User: Which surface of the large ribosomal subunit protein uL18 does this nanobody cover?

Target: MGQKDNAARRQKIKLRSKVRSQGTAERPRLCVFRSVSEIYAQLIDDVNGATLLAVSSMAKENKELKGTKTEVSYTIGKQIGEKARAQGIEQVIFDRNGFRYHGRVKALADGAREAGLVF

Starting nanobody: QVQLVESGGALVQPGGSLRLSCAASGFIFGINTMRWYRQAPGKEREWVAAITIEWGGTTYEDSVKGRFTISRDDARNTVYLQMNSLKPEDTAVYYCAALVDDDDEDSRYATSSIHWGQGTQVTVSS

Backbone model:
């Protein structure tokens, strides 16, 4: 119940911005989703309808990550950024998916930028 | 407007060392990342190293790992690139870049404007 106003706010932001930017294979959309305990990021090619990469704090390789949720989010951002760069992807469209750009979402963005992504 | 001035580029022998500087001035609030790029003759500009302002973490392009170190001096708003064990293939114009947050809380997308310095030439030759 405490998430209702945030969900409505997030949906309004999504609708207002939905048509402006679409990810491509060359400049994919880095889309973020967070729950209370976990964070997830995808690189999406909207033109071809494909997910190019995904990293999650729930993944087996990440189950031993230590630190605050914000520190984990920063690490997840670095991971998806490093994987993207290994595939030749440098520029992305960072889609905060209606979440506020602070805390865990901003930490994920910082990690992705540190790994070499431009947005 | 952020202004970036690189310095320290020089001609050095293979195996030598060089330290580049990038001084940031003007409106520096909102810089989230400082980066070094390089552009070798006949090639496209490529990313070399990054340091984030909030986290202070550093990341390097694979060919320079272990040889180059990015660092910063917040009091002087300056970022450095220490380059050791230089090779002829490191010859390039080196550019400093700053990523500055856009202030649009209503946008679904988080974006930065990228600001470039004019570059400093590094030549590794005997």
């Amino acid at each position: 119940m405490g998430q209702k106003d945030n969900a409505a706010r997030r949906q309004k932001i999504k609708l207002r911005s939905k048509v402006r930017s679409q990810g491509t294979a060359e400049r994919p959309r880095l889309c973020v989703f967070r729950s209370v305990s976990e964070i997830y990021a995808q690189l999406i090619d909207d033109v071809n309808g494909a997910t190019l990469l995904a990293v999650s704090s729930m993944a087996k390789e990440n189950k031993e990550l230590k630190g605050t949720k914000t520190e984990v989010s920063y690490t997840i951002g670095k991971q998806i950024g490093e994987k993207a760069r290994a595939q030749g992807i440098e520029q992305v469209i960072f889609d905060r998916n209606g979440f506020r750009y602070h805390g865990r979402v901003k930490a994920l963005a910082d990690g992705a930028r540190e790994a070499g992504l431009v947005f | 407007q952020v202004q970036l001035v690189e310095s320290g580029g020089a001609l050095v022998q293979p195996g030598g060392s060089l330290r580049l500087s990038c001084a940031a001035s003007g409106f520096i609030f909102g810089i989230n990342t400082m980066r070094w790029y390089r552009q070798a003759p006949g090639k496209e500009r490529e990313w070399v190293a990054a340091i984030t302002i909030e986290w202070g973490g550093t990341t390097y392009e694979d060919s320079v790992k272990g040889r180059f170190t990015i660092s910063r001096d917040d009091a002087r708003n300056t970022v450095y690139l220490q380059m050791n064990s230089l090779k002829p293939e490191d010859t390039a114009v080196y550019y400093c870049a700053a990523l500055v947050d856009d202030d649009d809380e209503d946008s679904r997308y988080a974006t930065s404007s990228i600001h470039w310095g004019q570059g400093t030439q590094v030549t590794v030759s005997s």

Model: It covers the target helix bearing Asp110, Arg113 and Glu114, the tail ending at Phe119, and the stretch from Ile93 to Arg96. Every structure and binding outcome here is computed, not measured. Numbering runs sequentially along each chain, without an antibody scheme.

User: Edits are always to the binder, and the reference is the best design so far. Take arginine 35 to threonine with glycine 57 to asparagine. The arginine hydrogen-bonds to the backbone of target Gly116 and Leu117; the glycine grazes target Tyr74 and Glu114. Is binding unaffected?

Model: No, predicted binding drops, so the start remains the reference. No reliable pose emerges. Threonine is probably too short to reach that backbone, though either edit could be responsible.

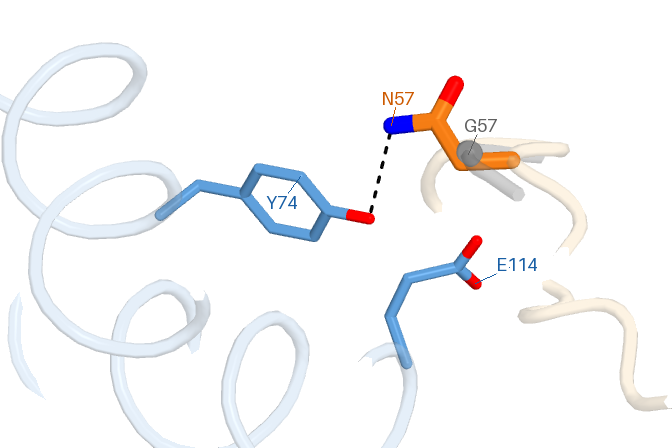
Glycine 57 to asparagine near target Tyr74 and Glu114, with the old residue gray, the new orange and the target blue. Here and below, any dashes link polar atoms that lie close in one sampled model; a bond that most other predictions lack is treated as absent in the text.

User: My colleague thinks glycine 57 to alanine with serine 112 to glycine binds more poorly. The serine hydrogen-bonds to target Arg113 and Phe119. Is that so?

Model: Yes, far more poorly in the prediction, with no dependable placement. Losing the hydroxyl may loosen CDR3, or the added methyl may crowd CDR2.

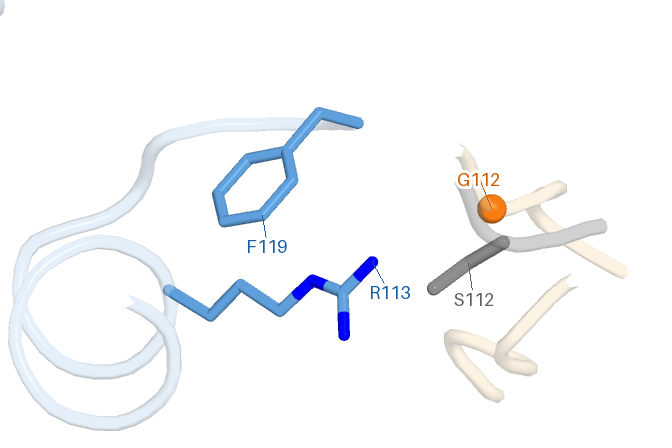
Serine 112 to glycine beside target Arg113 and Phe119.

User: Is glycine 30 to arginine with asparagine 32 to serine a gain or a loss? The glycine has no lasting contact; the asparagine rests against target Arg113.

Model: A predicted gain, and this candidate becomes the reference. Neither new residue holds a contact, so the effect may be indirect. Binder Arg35 gains a hydrogen bond to the backbone of target Arg113, while binder Ser112 loses its bond to that residue.

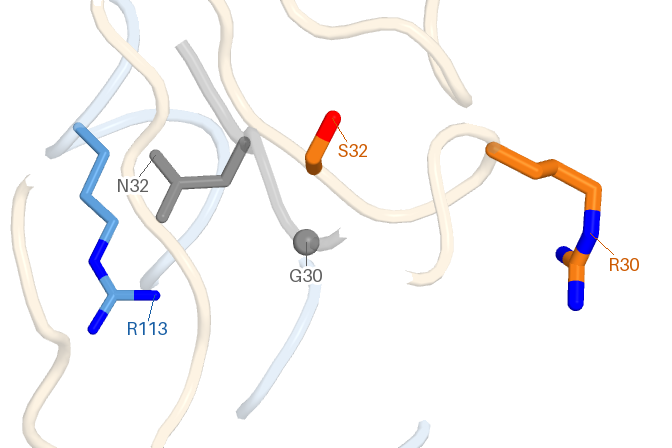
Glycine 30 to arginine and asparagine 32 to serine, with target Arg113.

User: Consider aspartate 101 to proline, serine 107 to aspartate and alanine 110 to valine. On the target, the aspartate salt-bridges Lys106 and Arg113, the serine's backbone bonds to Arg96, and the alanine meets Phe94 and Tyr101. Is binding unchanged?

Model: Yes, essentially, by prediction, so the reference stays. Proline gives up the salt bridges, the backbone bond survives, and valine additionally reaches target Arg96 and Phe119. Gains and losses may cancel.

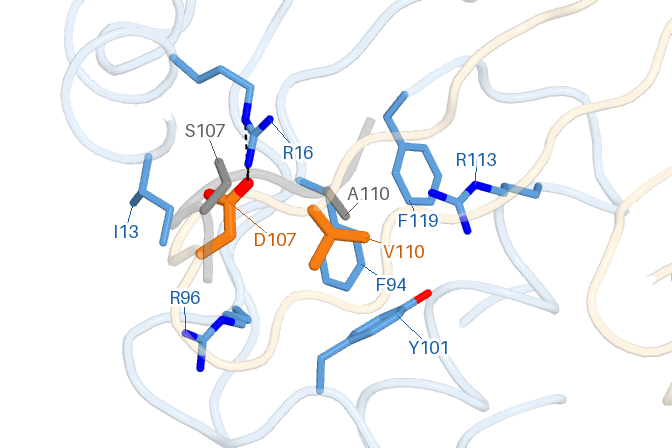
Alanine 110 to valine and serine 107 to aspartate near target Phe94, Arg96, Tyr101 and Phe119.

User: Does threonine 59 to tyrosine with aspartate 106 to alanine weaken binding, as my colleague suspects? The threonine hydrogen-bonds to target Glu114; the aspartate brushes target Arg96.

Model: Yes, the computed loss is large, and the pose is uncertain. A bulky ring probably cannot reproduce threonine's close bonds, although that edit is not isolated.

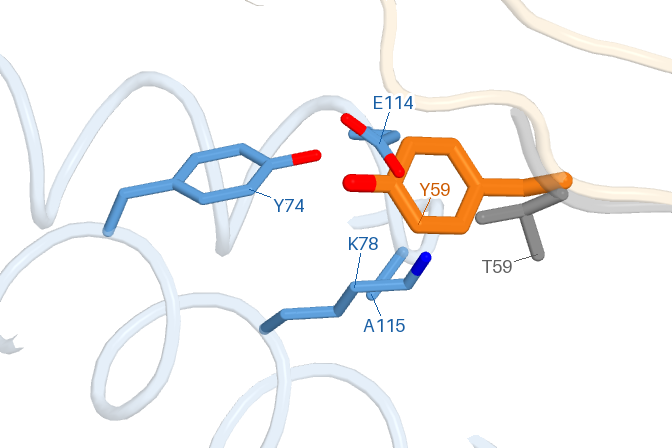
Threonine 59 to tyrosine, overlaid on the earlier pose, near target Tyr74, Lys78 and Glu114.

User: Would you call aspartate 101 to tyrosine with tyrosine 109 to asparagine a gain or a loss? The aspartate makes those two salt bridges; the tyrosine lies against target Arg20, Ser21, Ile93 and Asp95.

Model: A large predicted loss, without a trustworthy complex. Removing both a charge and a broad aromatic surface plausibly unseats CDR3.

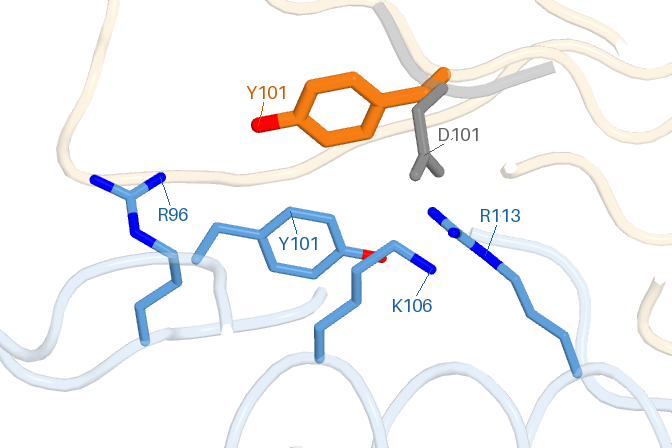
Aspartate 101 to tyrosine near target Tyr101, Lys106 and Arg113.

User: Would aspartate 101 to leucine with serine 107 to aspartate leave binding alone? The same salt bridges and the backbone bond to target Arg96 are involved.

Model: No, modelled binding falls. The backbone bond persists, and leucine touches target Tyr101 but forms no salt bridges. The proline candidate loses those too yet holds level, so proline's shape or the accompanying valine may compensate there.

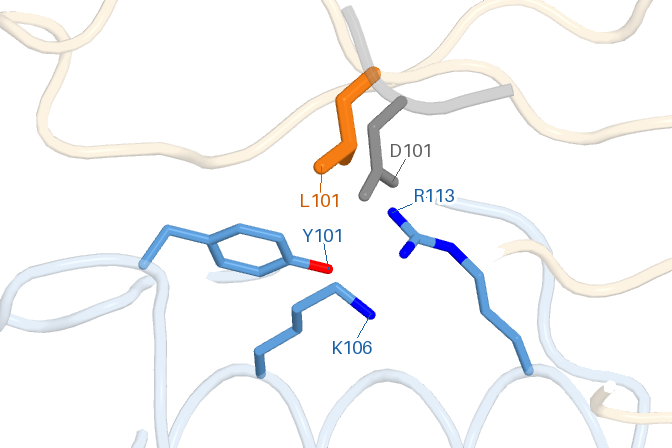
Aspartate 101 to leucine among target Tyr101, Lys106 and Arg113.

User: My colleague expects poorer binding from leucine 99 to lysine with serine 107 to glutamine. The leucine leans on target Arg113; the serine bonds to target Arg96. Do you agree?

Model: Yes, predicted binding is much poorer, with no settled pose. Lysine beside an arginine suggests charge repulsion, though glutamine may contribute.

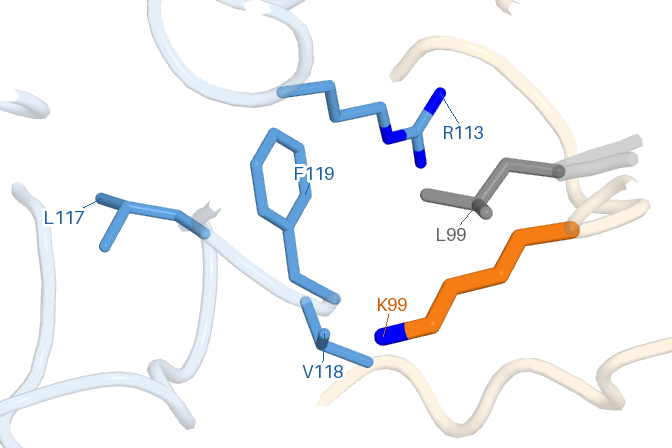
Leucine 99 to lysine, overlaid on the earlier pose, near target Arg113 and Phe119.

User: Which way does binding go with aspartate 101 to tyrosine, tyrosine 109 to asparagine and serine 112 to glycine? Their target partners include Arg113, Ile93 and Phe119, respectively.

Model: Sharply down in the prediction, and no new contacts can be trusted. The first two edits already fare very badly together, so this says little about glycine.

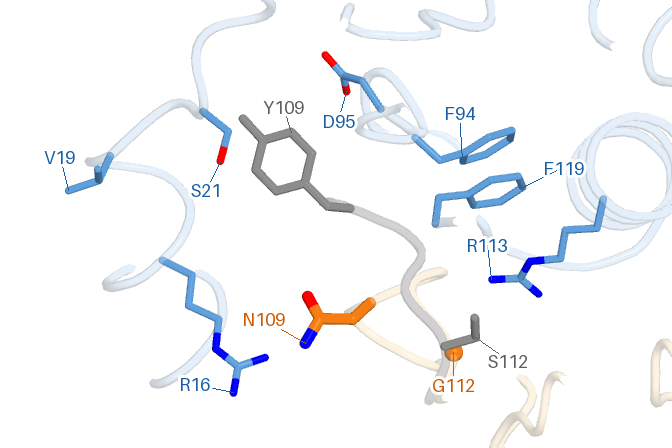
Tyrosine 109 to asparagine and serine 112 to glycine, overlaid on the earlier pose, near target Ser21, Asp95 and Phe119.

User: Is binding unaffected by leucine 99 to isoleucine, aspartate 101 to proline and aspartate 106 to lysine? The first two contact target Arg113; the third skims target Arg96.

Model: No, predicted binding rises, making this the reference. The new residues only graze those partners, but binder Glu54 gains a salt bridge to target Lys106, and binder Thr111 a backbone bond to target Arg113. Proline may stiffen CDR3 helpfully, though no single edit earns the credit.

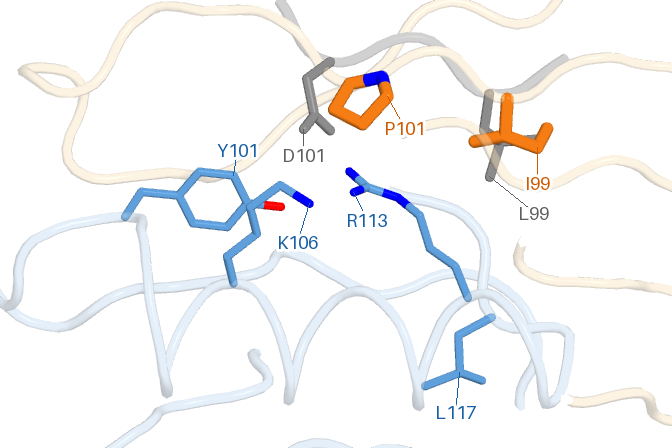
Aspartate 101 to proline and leucine 99 to isoleucine near target Tyr101, Lys106 and Arg113.

User: Next come threonine 52 to asparagine, isoleucine 99 to leucine and lysine 106 to aspartate. The threonine touches target Asp110 and hydrogen-bonds to target Glu114; the others make glancing contacts. Is this weaker, as my colleague believes?

Model: Yes, it is predicted to be weaker. Leucine regains its packing against target Arg113, but asparagine loses threonine's hydrogen bond and its contact with target Asp110, a plausible cause.

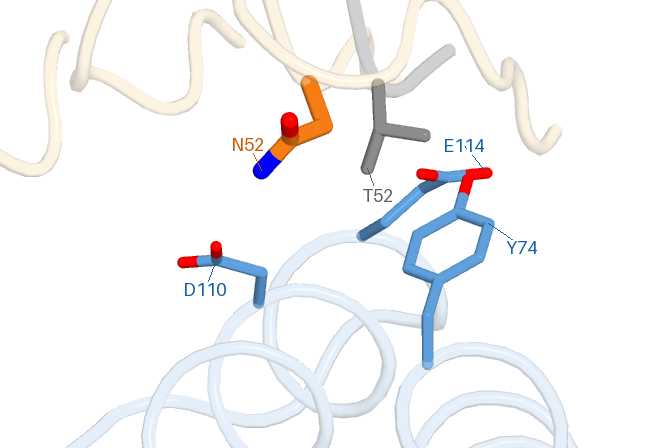
Threonine 52 to asparagine near target Tyr74, Asp110 and Glu114.

User: Is threonine 52 to asparagine with isoleucine 114 to leucine a gain or a loss? The threonine holds target Glu114; the isoleucine has no consistent partner.

Model: A computed loss. Leucine finds no partner either, and asparagine again touches target Glu114 without bonding, which points toward binder position 52.

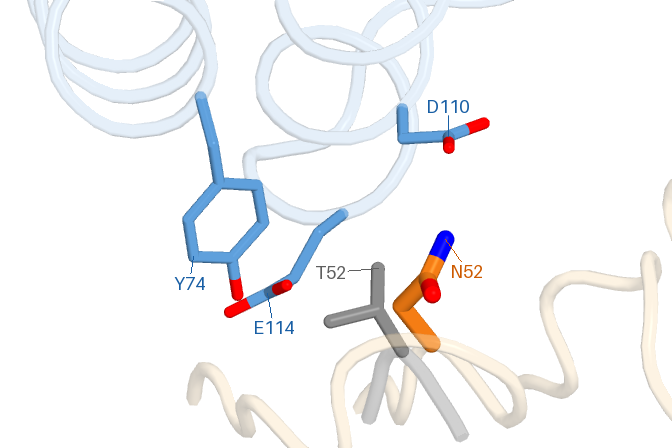
Threonine 52 to asparagine, with target Tyr74, Asp110 and Glu114.

User: Does binding stay level if threonine 52 to asparagine comes with proline 101 to leucine? The proline lightly touches target Arg113.

Model: No, predicted binding drops steeply. Leucine meets target Tyr101, but asparagine still lacks the hydrogen bond, and binder Thr33, Arg35 and Thr58 each lose a contact. The larger drop suggests that proline helps position the interface.

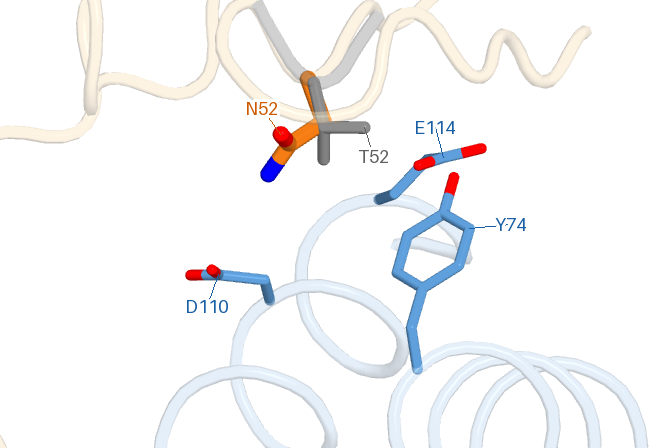
Threonine 52 to asparagine beside target Tyr74, Asp110 and Glu114.

User: My colleague expects weaker binding from glutamate 54 to proline, glycine 57 to arginine and tyrosine 109 to tryptophan. On the target, the glutamate pairs with Lys106, the glycine brushes Tyr74, and the tyrosine covers Ser21 and Ile93 through Asp95. Your opinion?

Model: The prediction agrees: far weaker, with no convincing pose. Proline could distort CDR2, and either larger side chain could clash.

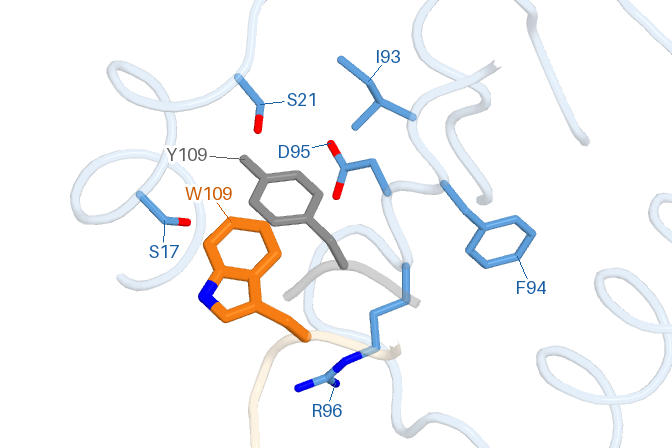
Tyrosine 109 to tryptophan, overlaid on the earlier pose, near target Ser21, Ile93 and Asp95.

User: Does threonine 52 to asparagine with lysine 106 to aspartate help or hurt? The threonine bonds to target Glu114; the lysine just reaches target Arg96.

Model: It hurts predicted binding, although aspartate gains a backbone bond to target Arg16. Every candidate with this asparagine loses the bond to target Glu114 and falls behind, suggesting that threonine's hydroxyl matters, though the edit never appears alone.

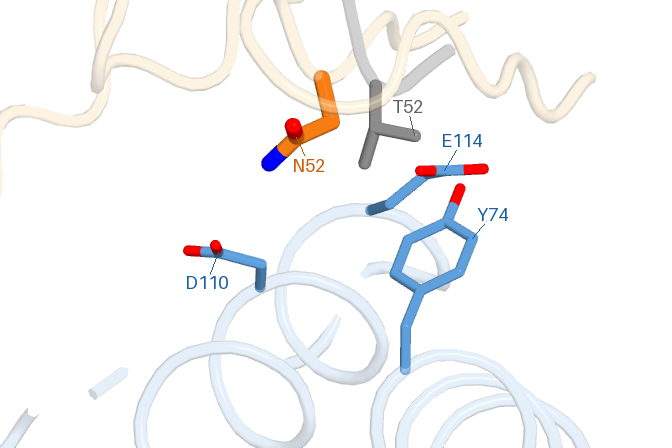
Threonine 52 to asparagine alongside target Tyr74, Asp110 and Glu114.

User: Would glutamate 54 to tyrosine with alanine 110 to leucine leave binding unaffected? The glutamate pairs with target Lys106 but sits near target Asp110; the alanine touches target Phe94, Tyr101 and Phe119.

Model: No, predicted binding rises, and this becomes the reference. Leucine keeps the backbone bond to target Phe94 and may fill the same aromatic patch more fully. Tyrosine makes no steady contact, but may relieve repulsion between the acids. Binder Ser112 also regains its bond to target Arg113.

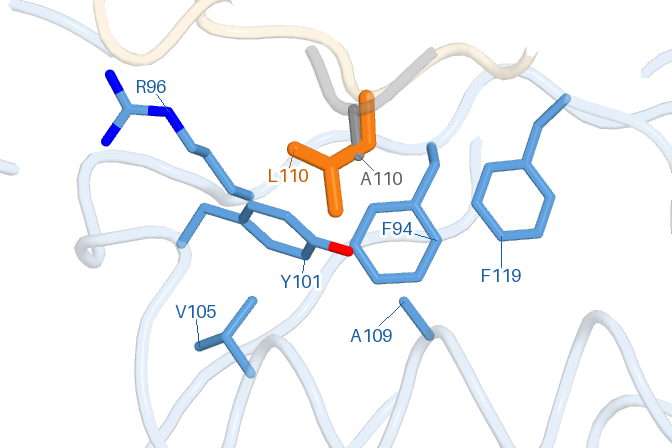
Alanine 110 to leucine among target Phe94, Tyr101 and Phe119.

User: Is tyrosine 54 to glutamate with serine 112 to glycine poorer, as my colleague thinks? The tyrosine has no firm partner; the serine bonds to target Arg113 and Phe119.

Model: Yes, modelled binding is poorer. Glutamate recovers both its salt bridge and its acidic neighbour, while glycine merely grazes target Val118 and Phe119. The lost hydrogen bonds probably matter, though repulsion may too.

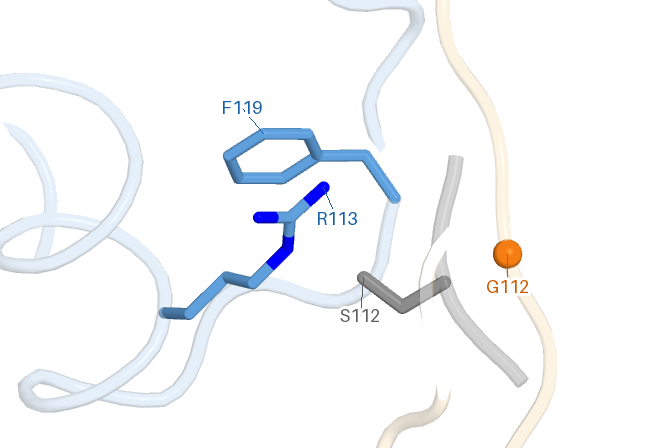
Serine 112 to glycine near target Arg113 and Phe119.

User: Which design is best overall?

Model: The one carrying binder Arg30, Ser32, Tyr54, Ile99, Pro101, Lys106 and Leu110. Its predicted binding is far better than the starting design's, with moderate confidence in the interface.

Final nanobody: QVQLVESGGALVQPGGSLRLSCAASGFIFRISTMRWYRQAPGKEREWVAAITIYWGGTTYEDSVKGRFTISRDDARNTVYLQMNSLKPEDTAVYYCAAIVPDDDEKSRYLTSSIHWGQGTQVTVSS

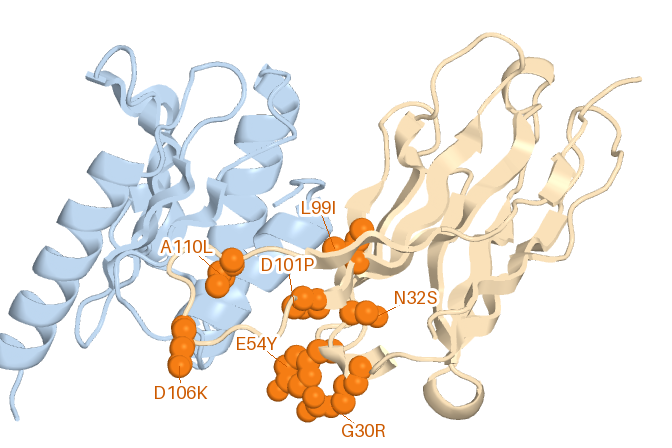
The final complex, with the target pale blue, the binder pale orange and side chains that differ from the start as orange spheres.

User: What does this target want from a binder?

Model: The predictions favor a CDR3 whose backbone pairs with target Phe94, Arg96 and Phe119. In that loop they favor proline at 101, tyrosine at 109, a hydrophobic leucine at 110 against the aromatic patch, and serine's small hydroxyl at 112. In CDR2, they favor threonines at 52 and 59 for hydrogen bonds to target Glu114. Binder Arg35 reaches the target's backbone, while binder Trp55 lies against the helices and binder Arg108 pairs with target Asp95, though these last two are never varied.

Because the edits come in groups, each preference is an inference. The predictions argue against shortening binder residue 35, asparagine at 52, enlarging 57 or 59, lysine at 99, leucine or tyrosine at 101, asparagine or tryptophan at 109, and glycine at 112.